Side-chain replacements in a nanobody against ferrous iron transport protein A

The starting design was a 121-residue nanobody (VHH) with no settled position on its target, bacterial ferrous iron transport protein A. All structures and outcomes here were computed, and none was measured in an experiment.

Target sequence: MPLAMTGPGQEVVLKAINWGPKMKKRLQDMGLTPGVKVSVISNNNNGAFILDVRGSRLVLGGMVAHQILVDIA

Starting nanobody: QVQLVETGGGSVQAGDSLTLSCAASERLSRFRMLGWYRQVPGKEREPVAALHVISGETNYADSVEGRFTISRDNAKNTMYLRMSSLKPEDTAVYYCAAIDLGYSDYGKYYWGQGTQVTVSS

Residues are numbered sequentially along each chain, not by an antibody scheme. Each step made one replacement in the nanobody and was compared with the current lead, the best design up to that point.

Step 1. A50P changed a CDR2 alanine that had no reliable contacts. Introducing it brought a decline in predicted binding, and the nanobody remained unplaced. Proline restricts the backbone and removes an amide hydrogen, which may have strained the local fold. The starting design stayed the lead.

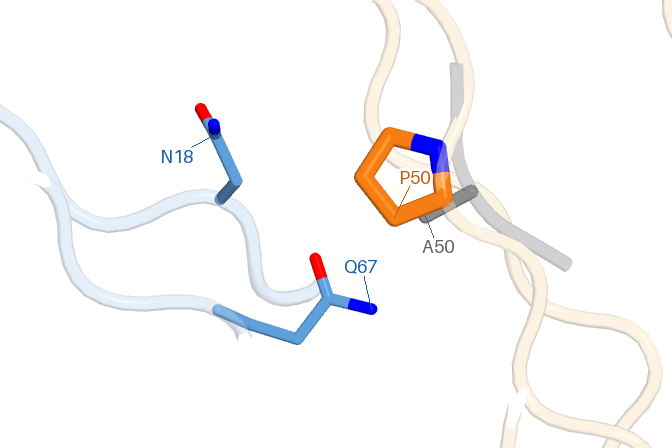
A50P near target N18 and Q67, with the old binder laid onto the new pose, the old side chain in gray, the new one in orange and target residues in blue. These views use one predicted model apiece and draw its polar contacts as dashes; the text goes by what most predictions agree on, which may be fewer bonds.

Step 2. D105A removed the carboxylate from a CDR3 aspartate, also without a defined partner. Against the current lead, it lowered modelled affinity and was dropped. No dependable pose emerged, so contacts could not explain this, though alanine gives up all of aspartate's side-chain hydrogen bonding.

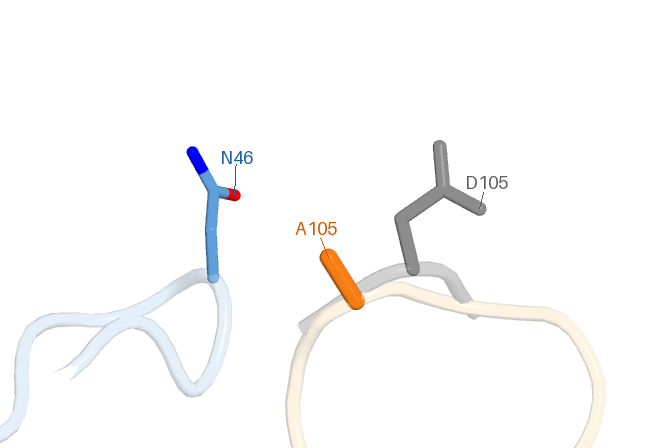
D105A shown with target N46.

Step 3. Y109M exchanged a CDR3 tyrosine, whose contacts were unknown, for flexible methionine. The replacement reduced predicted affinity and was set aside. The pose stayed uncertain, so blaming the loss of the ring or its hydroxyl would be a guess.

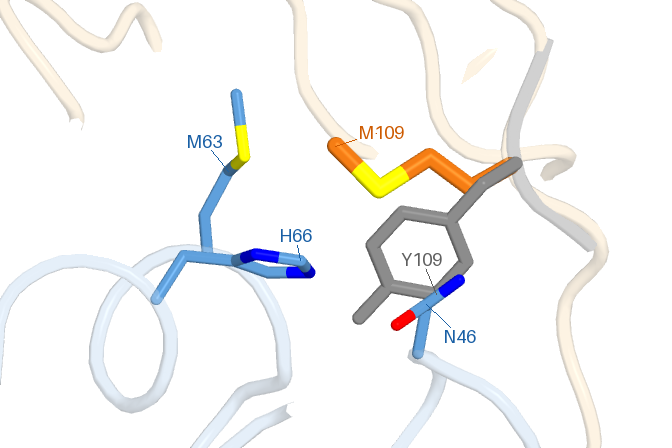
Y109M with target N46, M63 and H66, the old binder overlaid on the new pose.

Step 4. N59M put a longer, nonpolar side chain in place of a CDR2 asparagine with no established contacts. Computed against the current lead, the outcome was negative for binding. The nanobody still had no clear site, which left the cause open, and asparagine was retained.

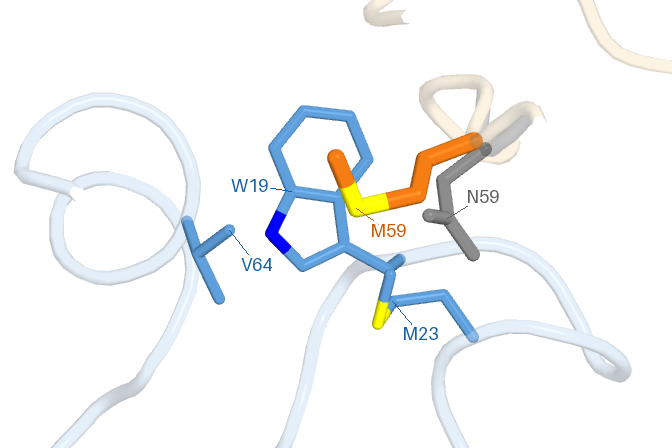
N59M with target W19, M23 and V64, the old binder superimposed on the new pose.

Step 5. G35R placed a long, charged side chain on a CDR1 glycine with no known target neighbour. Introducing it weakened predicted binding, so glycine stayed. There was again no trustworthy pose, though arginine may simply have been hard to accommodate where there had been no side chain.

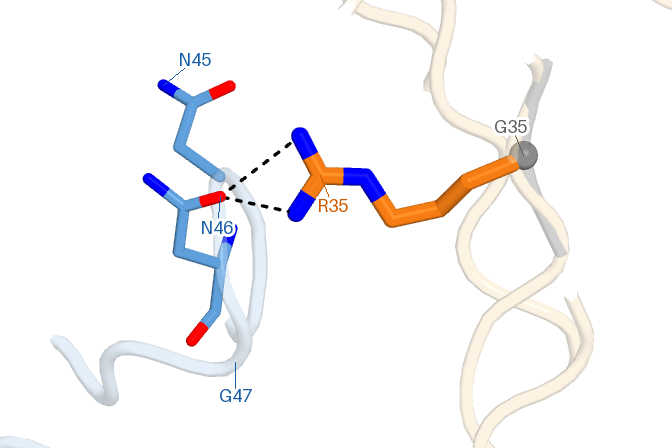
G35R with target N45, N46 and G47, the old binder laid over the new pose.

Step 6. R32H replaced a CDR1 arginine, whose partners were undefined, with a shorter, mostly neutral ring. Relative to the current lead, modelled affinity stayed near baseline. H32 did rest against target M63, in a helix, but that contact brought no clear advantage and the replacement was not kept.

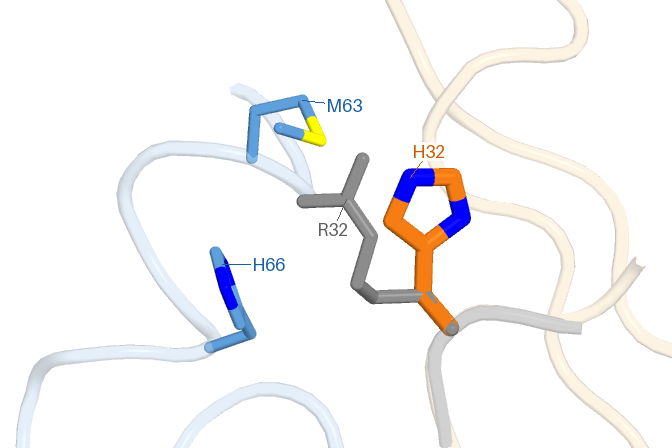
R32H shown with target M63 and H66.

Step 7. N59Q lengthened the CDR2 asparagine, still without assigned contacts, by one methylene. The replacement reduced expected affinity and left the pose unresolved. Methionine and glutamine had both fared worse, hinting that length mattered more than polarity, although no contacts backed that up. The starting design remained the lead.

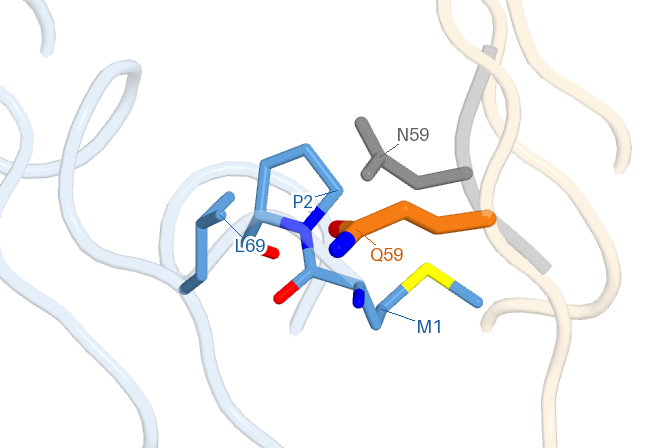
N59Q shown with target M1, P2 and L69.

Step 8. G107L added a branched hydrophobic side chain to a CDR3 glycine that had no identifiable contacts. The computed outcome was positive for binding, and this became the current lead. The nanobody now had a defined pose, with L107 against target A4, F49 and G62. Those residues come from two helices and a strand, and the small alanine and glycine leave room beside the phenylalanine ring. Leucine probably anchored the loop by filling that nonpolar space, and losing glycine's flexibility may also have helped.

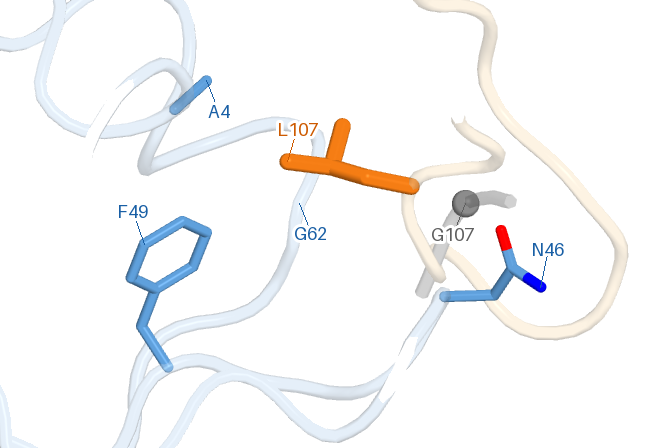
G107L shown with target A4, N46, F49 and G62.

Step 9. Y106H changed a CDR3 tyrosine lying against target loop residues N46 and G47. Introducing it gave no real shift in predicted binding. The smaller ring kept G47 but lost N46, suggesting that the N46 contact contributed little. Tyrosine stayed in the lead.

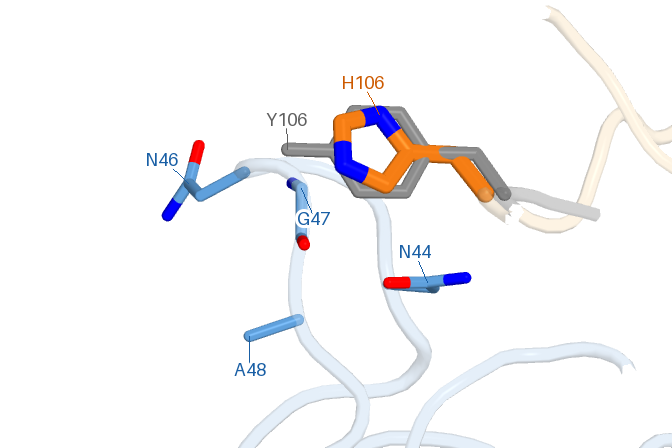
Y106H shown with target N44, N46, G47 and A48.

Step 10. D105Q altered the CDR3 aspartate, which now sat against target G61, G62 and M63. It made a backbone-to-backbone hydrogen bond with G62 and another hydrogen bond to the M63 backbone. Against the current lead, the replacement sharply lowered modelled affinity and was discarded. The nanobody no longer held a reliable pose. G62 and M63 begin a helix, where exposed backbone amides favor a short, negatively charged acceptor. Aspartate likely capped that helix, a job for which neutral, longer glutamine and the earlier alanine are both poorly suited.

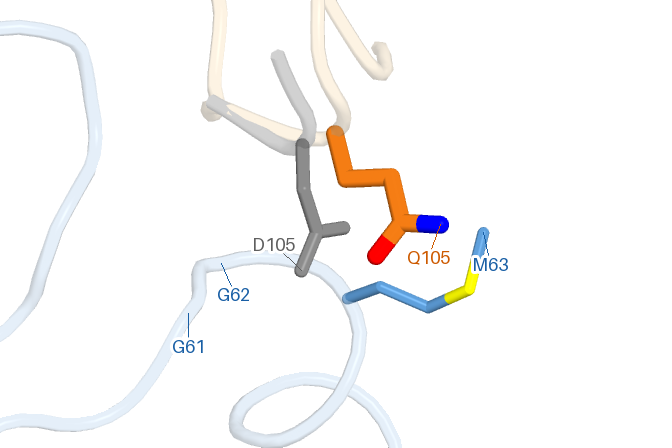
D105Q shown with target G61, G62 and M63.

Step 11. L101I moved the branch point of a CDR3 leucine that touched target G62 and M63. The replacement enhanced predicted affinity and was carried forward. I101 kept both contacts and also reached H66, a turn further along the helix. Elsewhere, nanobody D105 stopped packing against G62, and Y109 lost a hydrogen bond to target N43. A better fit along the helix apparently outweighed those losses.

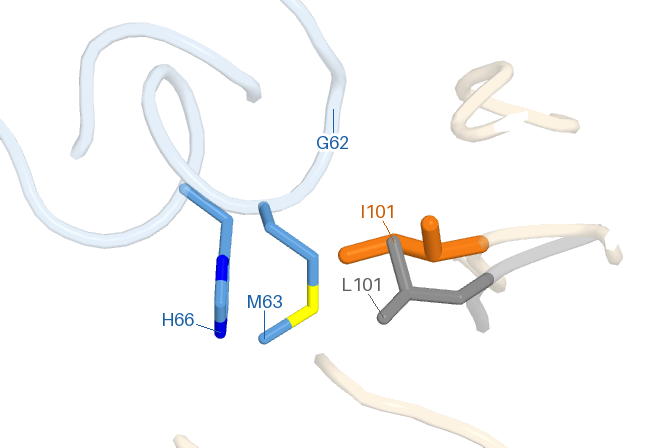
L101I shown with target G62, M63 and H66.

Step 12. H52Y enlarged a CDR2 histidine that only grazed target H66 and Q67. Computed against the current lead, the outcome was positive for binding, and this design took over. Y52 lay against target P2, H66 and L69 and hydrogen-bonded to the H66 backbone. The longer side chain seemed to bridge a gap, offering a ring to the nonpolar proline and leucine and a hydroxyl to the end of the helix.

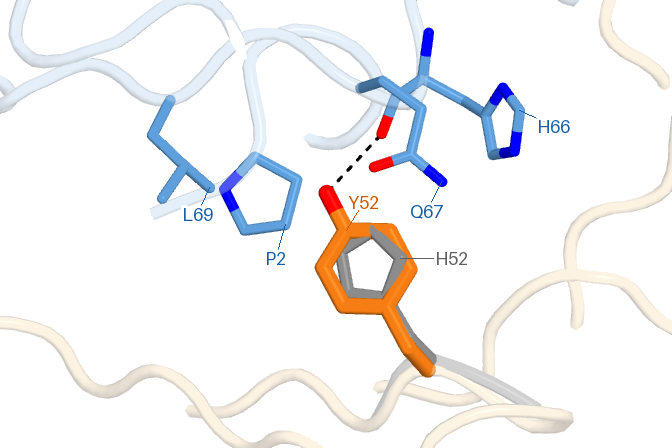
H52Y shown with target P2, H66, Q67 and L69.

Step 13. Y106H was tried again on the updated lead, where the CDR3 tyrosine still touched target N46 and G47. Introducing it left predicted binding about where it was. As before, histidine retained only G47, supporting the idea that either ring could serve against this loop. It was not adopted.

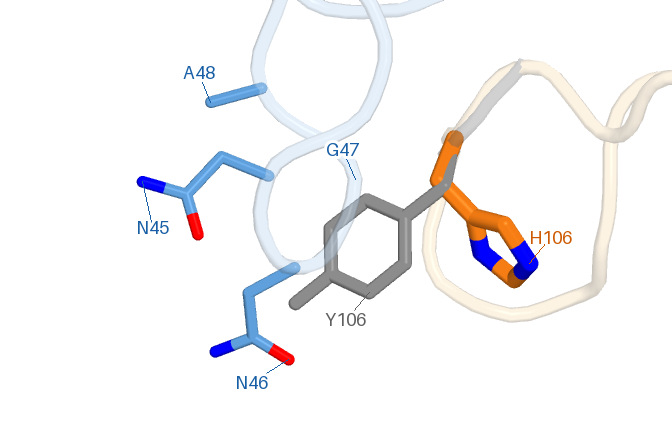
Y106H shown with target N45, N46, G47 and A48.

Step 14. Y109V shortened the CDR3 tyrosine, which rested on target A4 and hydrogen-bonded to its backbone. With the current lead as baseline, modelled affinity fell steeply, so tyrosine was kept. V109 found no lasting contact and the pose moved. Nanobody R32 lost target M63, I101 lost G62, and Y106 lost G47. Tyrosine probably braced the wider interface through its ring and hydroxyl, neither of which valine or the earlier methionine could supply.

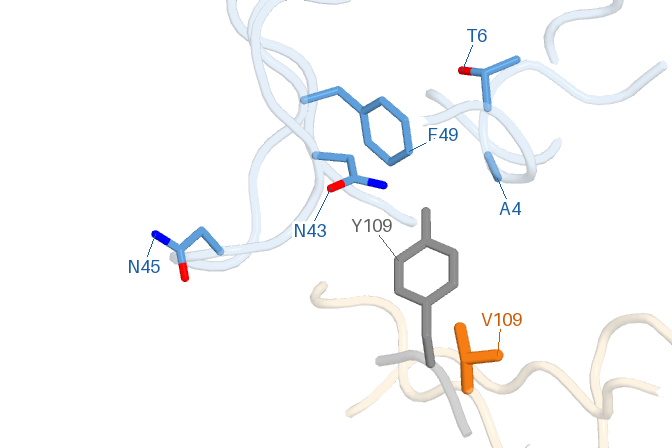
Y109V shown with target A4, T6, N43, N45 and F49.

Step 15. R32Y put a large aromatic ring in place of the CDR1 arginine, which lay against target M63. The replacement greatly reduced predicted affinity and was rejected. No dependable pose remained to show why. Histidine had been tolerated in the starting design, so tyrosine's rigid bulk was a likelier cause than the lost charge, although the two were tested in different backgrounds.

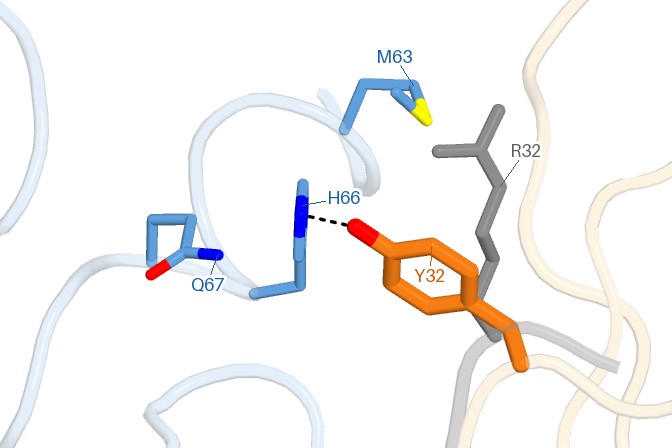
R32Y shown with target M63, H66 and Q67.

Step 16. M33I swapped a flexible CDR1 methionine touching target P2 for compact, branched isoleucine. The computed outcome was positive for binding, making this the current lead. I33 still touched P2, and the new contacts appeared elsewhere: nanobody R32 reached target H66, and I99 met target A4. The benefit was probably indirect, with the shorter side chain letting its neighbours settle closer.

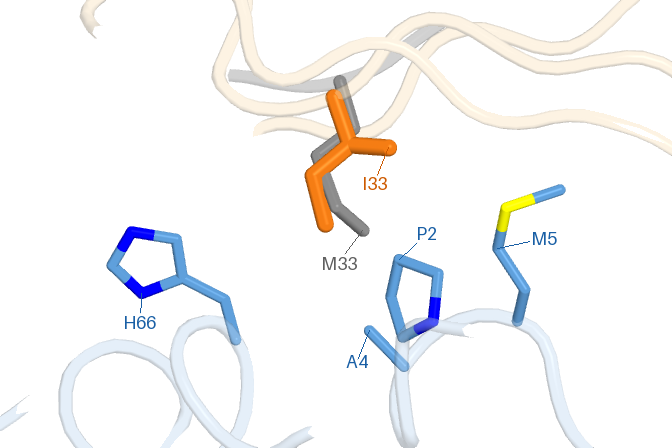
M33I shown with target P2, A4, M5 and H66.

The best design overall carried M33I+H52Y+L101I+G107L. Its predicted binding was far better than that of the start, and its interface was modelled with confidence.

Final nanobody: QVQLVETGGGSVQAGDSLTLSCAASERLSRFRILGWYRQVPGKEREPVAALYVISGETNYADSVEGRFTISRDNAKNTMYLRMSSLKPEDTAVYYCAAIDIGYSDYLKYYWGQGTQVTVSS

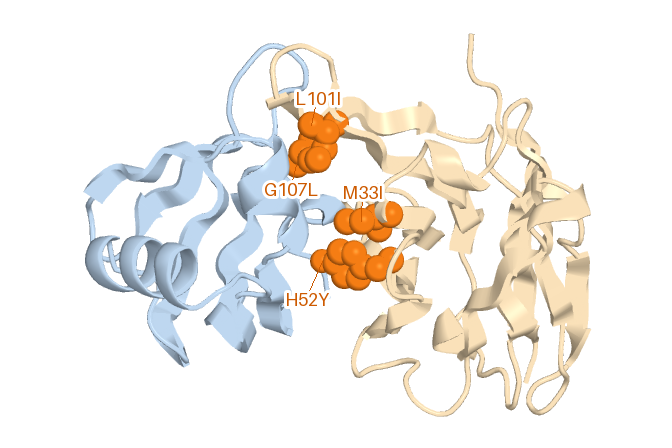
The final complex, with the target in pale blue, the nanobody in pale orange and side chains that differ from the start as orange spheres.

The predictions favored a binder spanning the target's N-terminal residues and the helix beginning at G62. CDR3 carried much of this interface. It did best with leucine at 107 against target A4, F49 and G62, a short acidic residue at 105 for the start of the helix, and isoleucine at 101 along its side. Tyrosine at 109 supplied both packing and a backbone hydrogen bond at target A4. Position 106 accepted tyrosine or histidine.

Outside CDR3, the models favored tyrosine at 52 between target P2, H66 and L69, isoleucine at 33 on P2, and retaining arginine at 32 across M63 and H66. Nanobody A50 covered target P2 and M5, while N59 touched M1 and P2. Framework Y37 packed on target M5 and hydrogen-bonded to its backbone, and framework P47 met M1, M5 and I72, though neither framework position was varied.

The predictions argued most strongly against glutamine at 105, valine at 109 and tyrosine at 32. Proline at 50, arginine at 35, longer side chains at 59, alanine at 105 and methionine at 109 were also disfavored, but only before a pose had emerged. Overall, the models preferred closely fitted hydrophobic side chains, held in place by hydrogen bonds to the target's backbone.